The target is a bacterial ubiquitin Mut7-C domain-containing protein.

Target sequence: MKLTVKCFATLMPLTPPGGSLEFHGTDVCDLLRQLSIPESEARIIFVNGIGVEKDALLHDGDRVGIFPPVGGG

Starting nanobody, numbered sequentially along the chain: QVQLQESGGGLVQAGGSLRLSCAASGNIDSNIMMGWYRQAPGKEREFVAGIIRRYTFYADSVKGRFTISRDNAKNTVYLQMNSLKPEDTAVYYCAADNLEDFTEYWGQGTQVTVSS

All structures and effects on binding here are computed predictions, not laboratory measurements.

## Step 1

As far as binding the target goes, F57L/E104D is predicted to be detrimental. In the binder's CDR2, F57 lies against target A9, I44, F67, P68, P69 and V70. Leucine reaches only F67, P68 and V70, and binder I52 loses touch with F67. In CDR3, D104 keeps the salt bridge to target K6, so thinner hydrophobic coverage is the likelier cost.

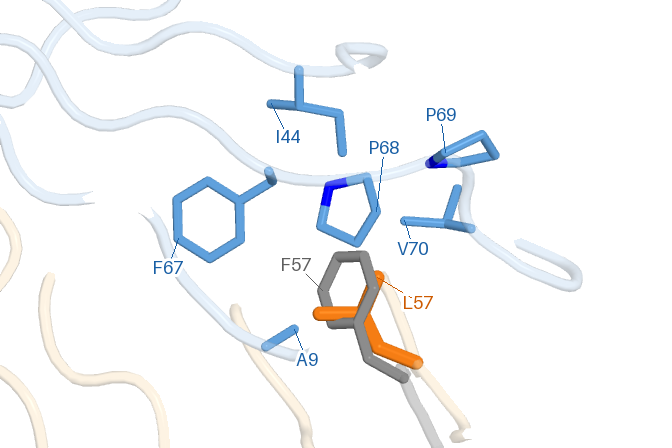
F57L (old side chain gray, new orange) beside target A9, I44 and F67 to V70 (blue). Here and below, any dashes link polar atoms that lie close in one sampled model; the discussion ignores those that don't recur across predictions.

## Step 2

Next comes T56L/L99I/F102V, which hurts predicted binding. In CDR3, F102 covers target T4, K6, F8 and R63 to G65, whereas valine only grazes K6, G18 and G19. I99 keeps leucine's hydrophobic partners but drops its backbone hydrogen bond to target G49, and the E104 salt bridge goes too. L56 preserves the backbone bond to target G71, which points to CDR3 as the trouble.

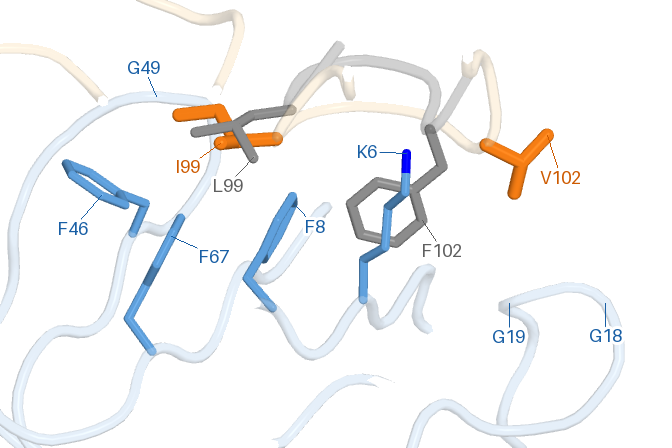
F102V and L99I near target K6, F8, F46 and F67, with the old binder laid onto the new pose.

## Step 3

The R53W/Y55V/F102Q mutant looks like a large step backward in the model. No reliable pose emerges, so only the old contacts can be read. Binder R53 rests on target F46 and hydrogen-bonds to the G49 backbone, Y55 covers I44 and V70, and F102 spans neighboring strands. Disturbing both loops at once may leave too little to anchor the binder.

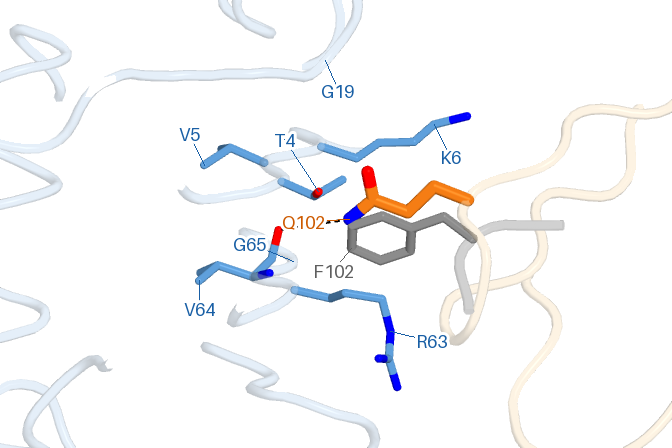
F102Q with target T4 to K6 and R63 to G65.

## Step 4

Y58R/L99D renders the binder less potent in the prediction. Binder L99 nestles against target F8, F46 and F67 while its backbone pairs with G49. Aspartate gives all this up for a backbone hydrogen bond to R63, and a charge probably suits that aromatic cluster poorly. Position 58 only brushes the target with either side chain.

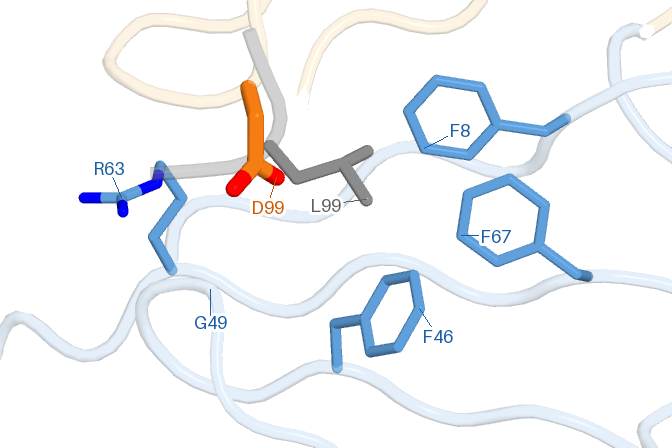
L99D with target F8, F46, G49, R63 and F67.

## Step 5

Benchmarked against the best design so far, F57G/L99V/F102V ranks far lower for predicted binding. The model cannot place this binder with confidence. Glycine removes a CDR2 ring outright and the valines shorten two CDR3 side chains, plausibly stripping away much of the hydrophobic interface.

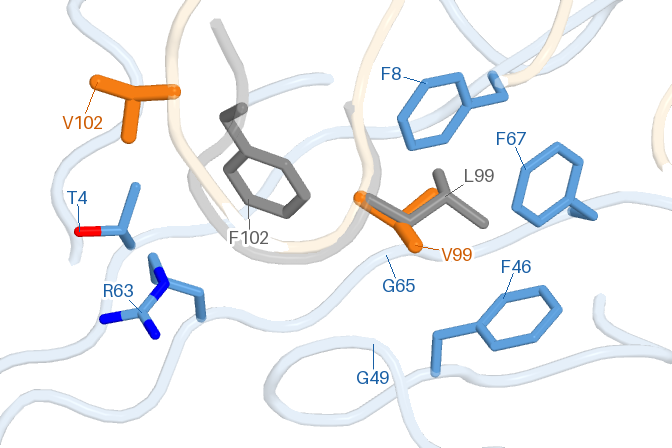
F102V and L99V near target T4, F8, F46 and F67, with the variant laid onto the earlier design's pose.

## Step 6

Judged against the best design so far, the F57D/E104D variant's modelled hold is much looser. D57 hydrogen-bonds to target T10 and still touches A9 and P68, but leaves I44, F67, P69 and V70. D104 again pairs with target K6. This variant differs from step 1 only at position 57, so aspartate appears to suit this nonpolar patch even less than leucine.

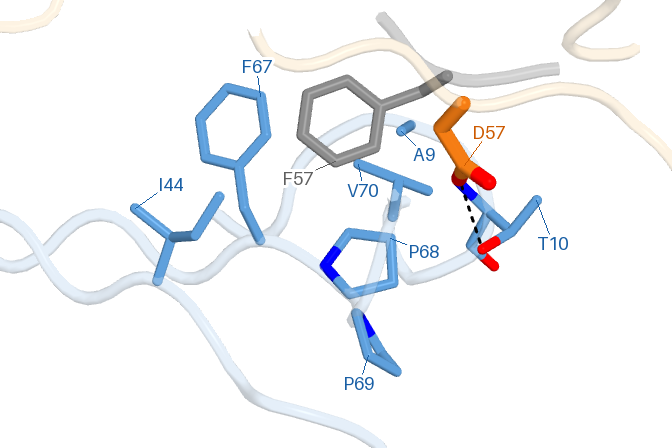
F57D with target A9, T10, I44 and F67 to V70.

## Step 7

For target binding, M34Y/R53D/F57M is computed to be detrimental. M57 retains target A9, F67, P68 and V70 but misses I44 and P69. D53 abandons arginine's contacts with target F46 and G49, and binder I52 slips off F67. Position 34 in CDR1 has no lasting contact either way, so weakened CDR2 packing is a reasonable explanation.

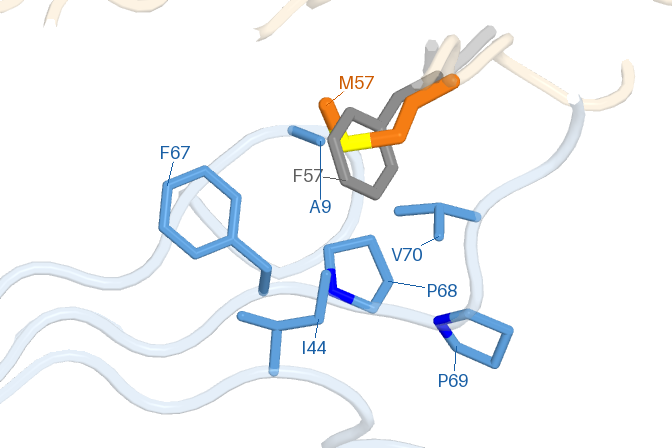
F57M with target A9, I44 and F67 to V70.

## Step 8

Consider M33Y/I52V, which helps predicted binding and becomes the best design so far. In CDR1, Y33 meets the same target rings as methionine, F8 and F67, while V52 in CDR2 stays on F67. Binder D97 now also leans against its salt-bridge partner, target K6. Tyrosine may fit the aromatic surface better, with the smaller valine making room, but neither is tested alone.

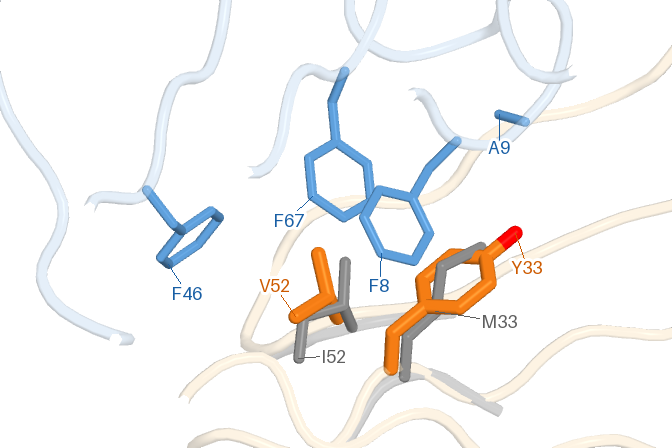
M33Y and I52V with target F8, A9, F46 and F67.

## Step 9

In the model, E100K/D101T/F102L looks like a wash and is not carried forward. K100 lies against target N48, and a backbone hydrogen bond to target R63 now comes from binder position 101 instead of 100. L102 keeps target T4, K6, F8 and R63, trading V64 and G65 for V5. These exchanges seem to balance out.

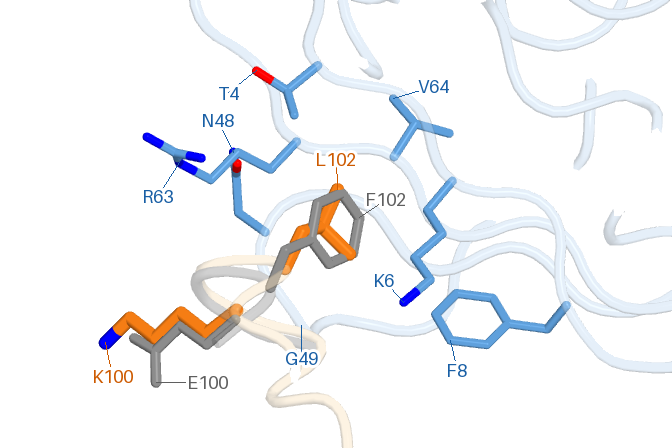
F102L and E100K with target T4, K6, F8, N48 and R63.

## Step 10

F57D/D101T/F102L is expected to make the binder far less potent. L102 still covers much of phenylalanine's site, and T101 only skims target R63. D57 bonds to target T10 but loses I44, F67, P68 and P69. Since the other two substitutions were tolerated alongside E100K, suspicion falls on the aspartate.

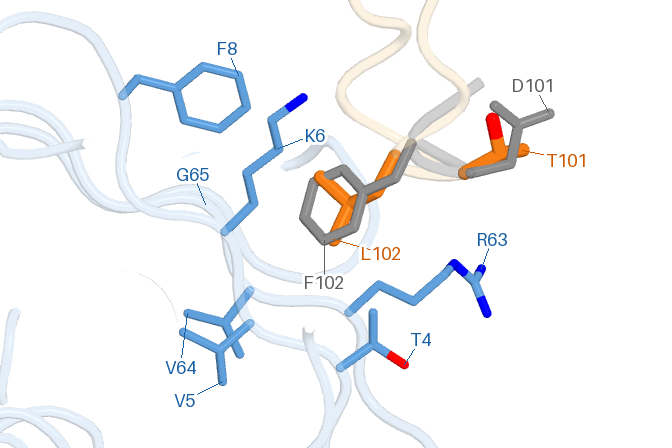
F102L and D101T with target T4 to K6, F8 and R63 to G65.

## Step 11

Set beside the best design so far, Y55F/L99V/F102Y ranks far lower for computed binding. F55 keeps target I44 and V70, and Y102 adds hydrogen bonds to the V64 and G65 backbone. V99, however, touches only target F67, losing F8, F46 and the G49 bond. Valine looks too short for that site, and the new polar contacts apparently do not compensate.

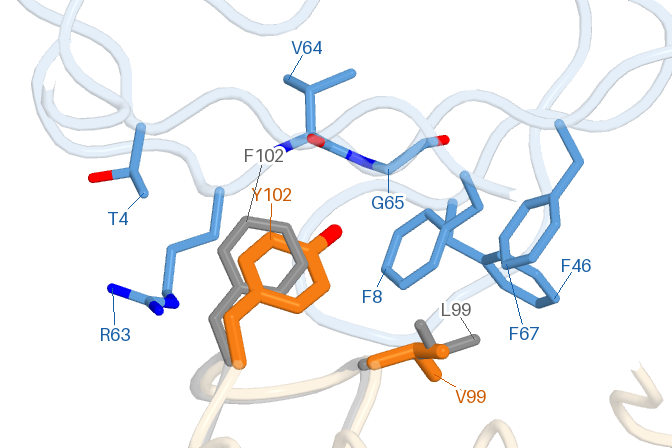
F102Y and L99V with target F8, F46, R63 to G65 and F67.

## Step 12

The R53H/F57Q/F102W variant's predicted grip is much looser than that of the best design so far. H53 stays on target F46 without the G49 hydrogen bond, and polar Q57 retains just A9 and P68. Bulky W102 gains target V5 but leaves T4 and F8, and binder L99 also loses F8. Both loops appear to fit less snugly.

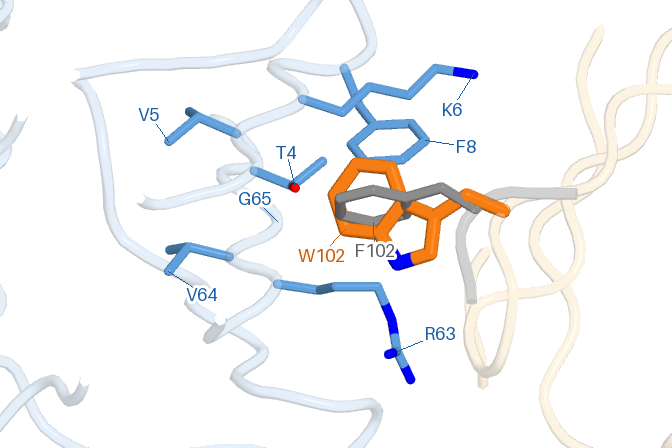
F102W with target T4 to K6, F8 and R63 to G65.

## Step 13

Where binding is concerned, N31H/F57Y/F102Q is predicted to be strongly detrimental. Y57 keeps most of phenylalanine's partners and bonds to the target P68 backbone, but loses I44. Q102 retreats to target R63 and the V64 backbone, and H31 loses a faint touch on G49. Hydrogen bonds from binder R53, T56 and K63 also vanish. Lost packing at 102 and a shifted CDR2 could both contribute.

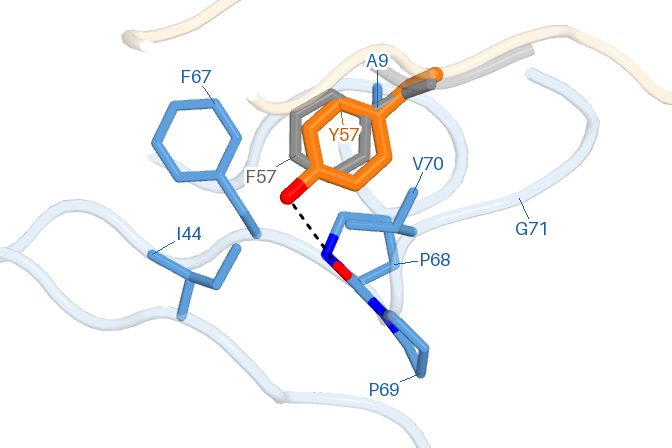
F57Y with target A9, I44 and F67 to G71.

## Step 14

Now take F57V/D101N/E104K, which badly hurts modelled binding. V57 reaches only target A9 and P68. K104 replaces the salt bridge with a positive charge close to target K6, where it should be repelled. N101 remains marginal at target R63, so the damage probably comes from the other two.

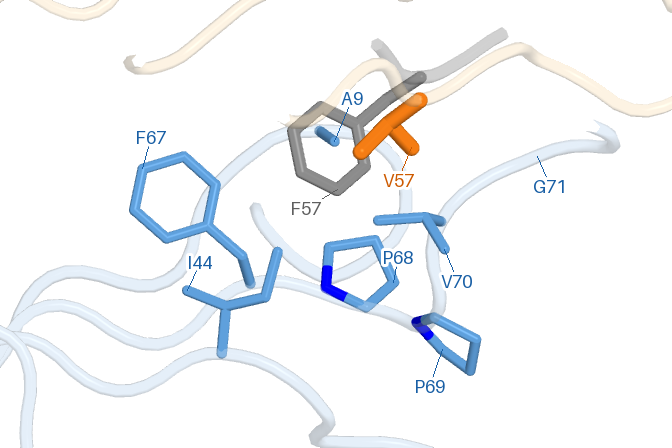
F57V with target A9, I44 and F67 to G71.

## Step 15

The N31I/F57D/F102L mutant looks like a major setback in the prediction. D57 holds only target A9 and a hydrogen bond to T10, while I31 and binder R53 both lose G49. L102 keeps target T4, K6, F8 and R63. As before, exchanging the ring at 57 for a charge is the likeliest cause.

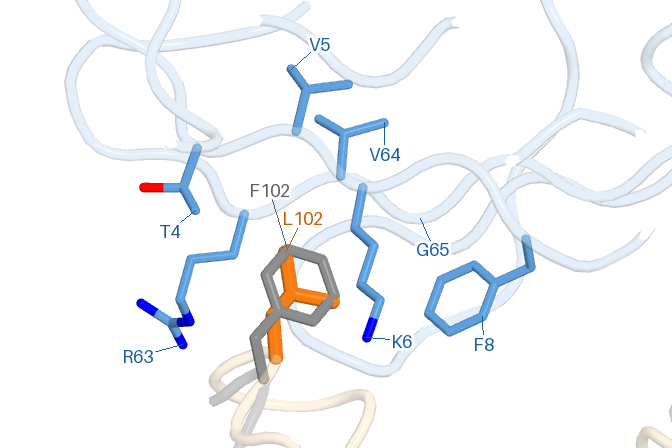
F102L with target T4 to K6, F8 and R63 to G65.

## Step 16

Y55W/Y58H/D101T renders the binder more potent in the model and becomes the best design so far. W55 keeps target I44 and V70 and extends to F46. H58 and T101, like the residues they replace, make only glancing contact. The larger ring may cover more hydrophobic surface, though its share of the gain is not isolated.

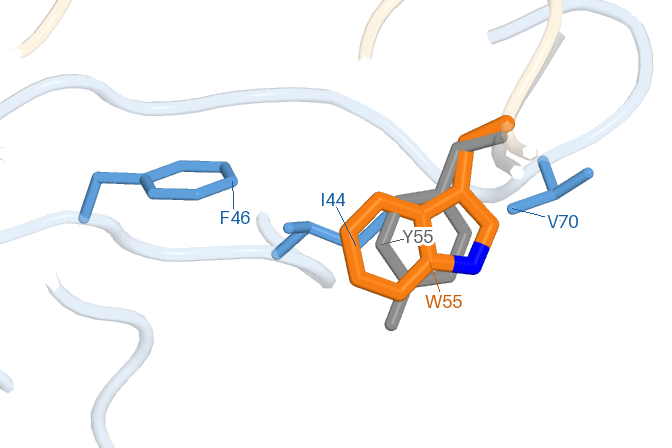
Y55W with target I44, F46 and V70.

## Step 17

Benchmarked against the best design so far, D29P/E100K/F102L ranks higher for predicted binding and takes its place. K100 stays on target N48, T101 takes over the backbone bond to R63, and L102 again swaps V64 and G65 for V5. Framework K63 of the binder gains a hydrogen bond to target G71, while W55 loses F46.

The same CDR3 sequence was neutral in step 9, and the contacts do not clearly explain the difference. P29 makes no lasting contact but might stiffen CDR1, or the altered CDR2 may matter.

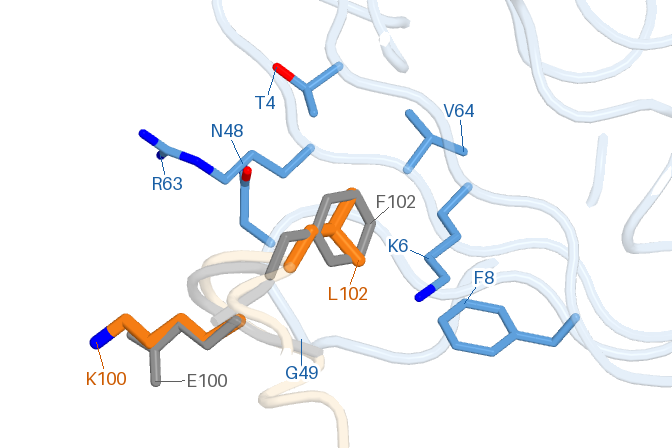
F102L and E100K with target T4, K6, F8, N48 and R63.

## Step 18

Judged against the best design so far, the W55Y/T101D/E104D variant's computed hold is much looser. Y55 still meets target I44 and V70, and D104 still pairs with K6. D101 loses the backbone bond to target R63, binder K63 lets go of G71, and D97 no longer leans on K6. These modest changes only partly explain so large a drop.

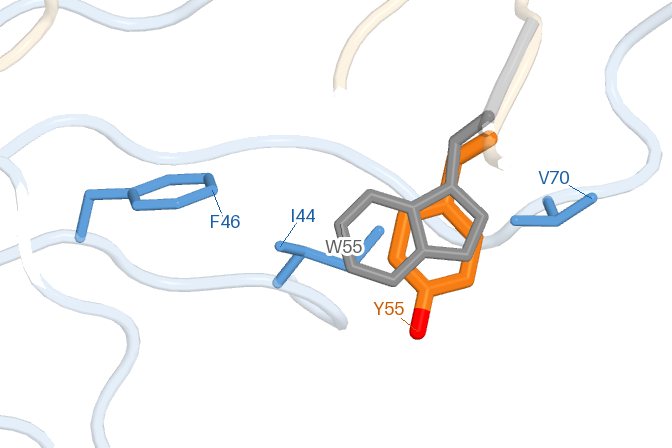
W55Y with target I44, F46 and V70.

## What the target wants

The best design overall comes from step 17 and carries D29P/M33Y/I52V/Y55W/Y58H/E100K/D101T/F102L. It is predicted to bind far better than the start, with a confidently modelled interface.

Final sequence: QVQLQESGGGLVQAGGSLRLSCAASGNIPSNIYMGWYRQAPGKEREFVAGIVRRWTFHADSVKGRFTISRDNAKNTVYLQMNSLKPEDTAVYYCAADNLKTLTEYWGQGTQVTVSS

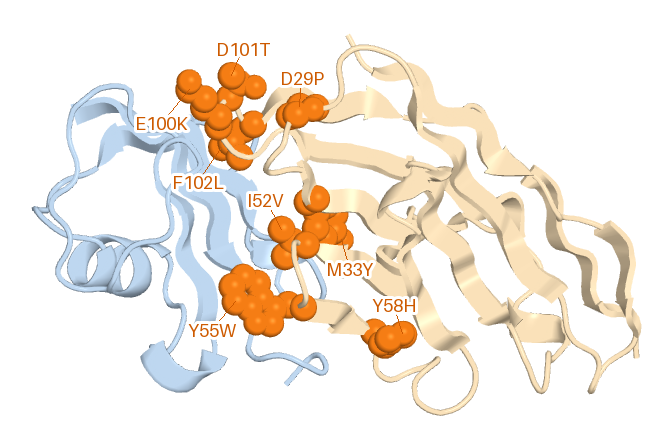
The final complex, with the target pale blue, the binder pale orange and the side chains that differ from the start as orange spheres.

The predictions favor hydrophobic coverage of target F8, F46 and F67, supplied by binder Y33, V52 and L99, with R53 resting on F46. Phenylalanine at 57 covers target A9, F67, P68 and V70, and tryptophan at 55 sits on I44 and V70. Leucine or phenylalanine at 102 suits the strand surface around target T4, K6 and R63. The unchanged framework residues Y37 and F47 meet target M12, A9 and T10.

Around this core, the favored design keeps acidic D97 and E104 beside target K6. It also has backbone hydrogen bonds from binder T56 to target G71, L99 to G49 and T101 to R63.

Every variant that replaces binder F57, L99, R53 or E104 fares worse, although always with other substitutions present. The predictions argue most against small or polar residues at 57, short or charged ones at 99, valine or glutamine at 102, and a positive charge at 104. In these models, new hydrogen bonds do not make up for lost hydrophobic packing at 57 or 99.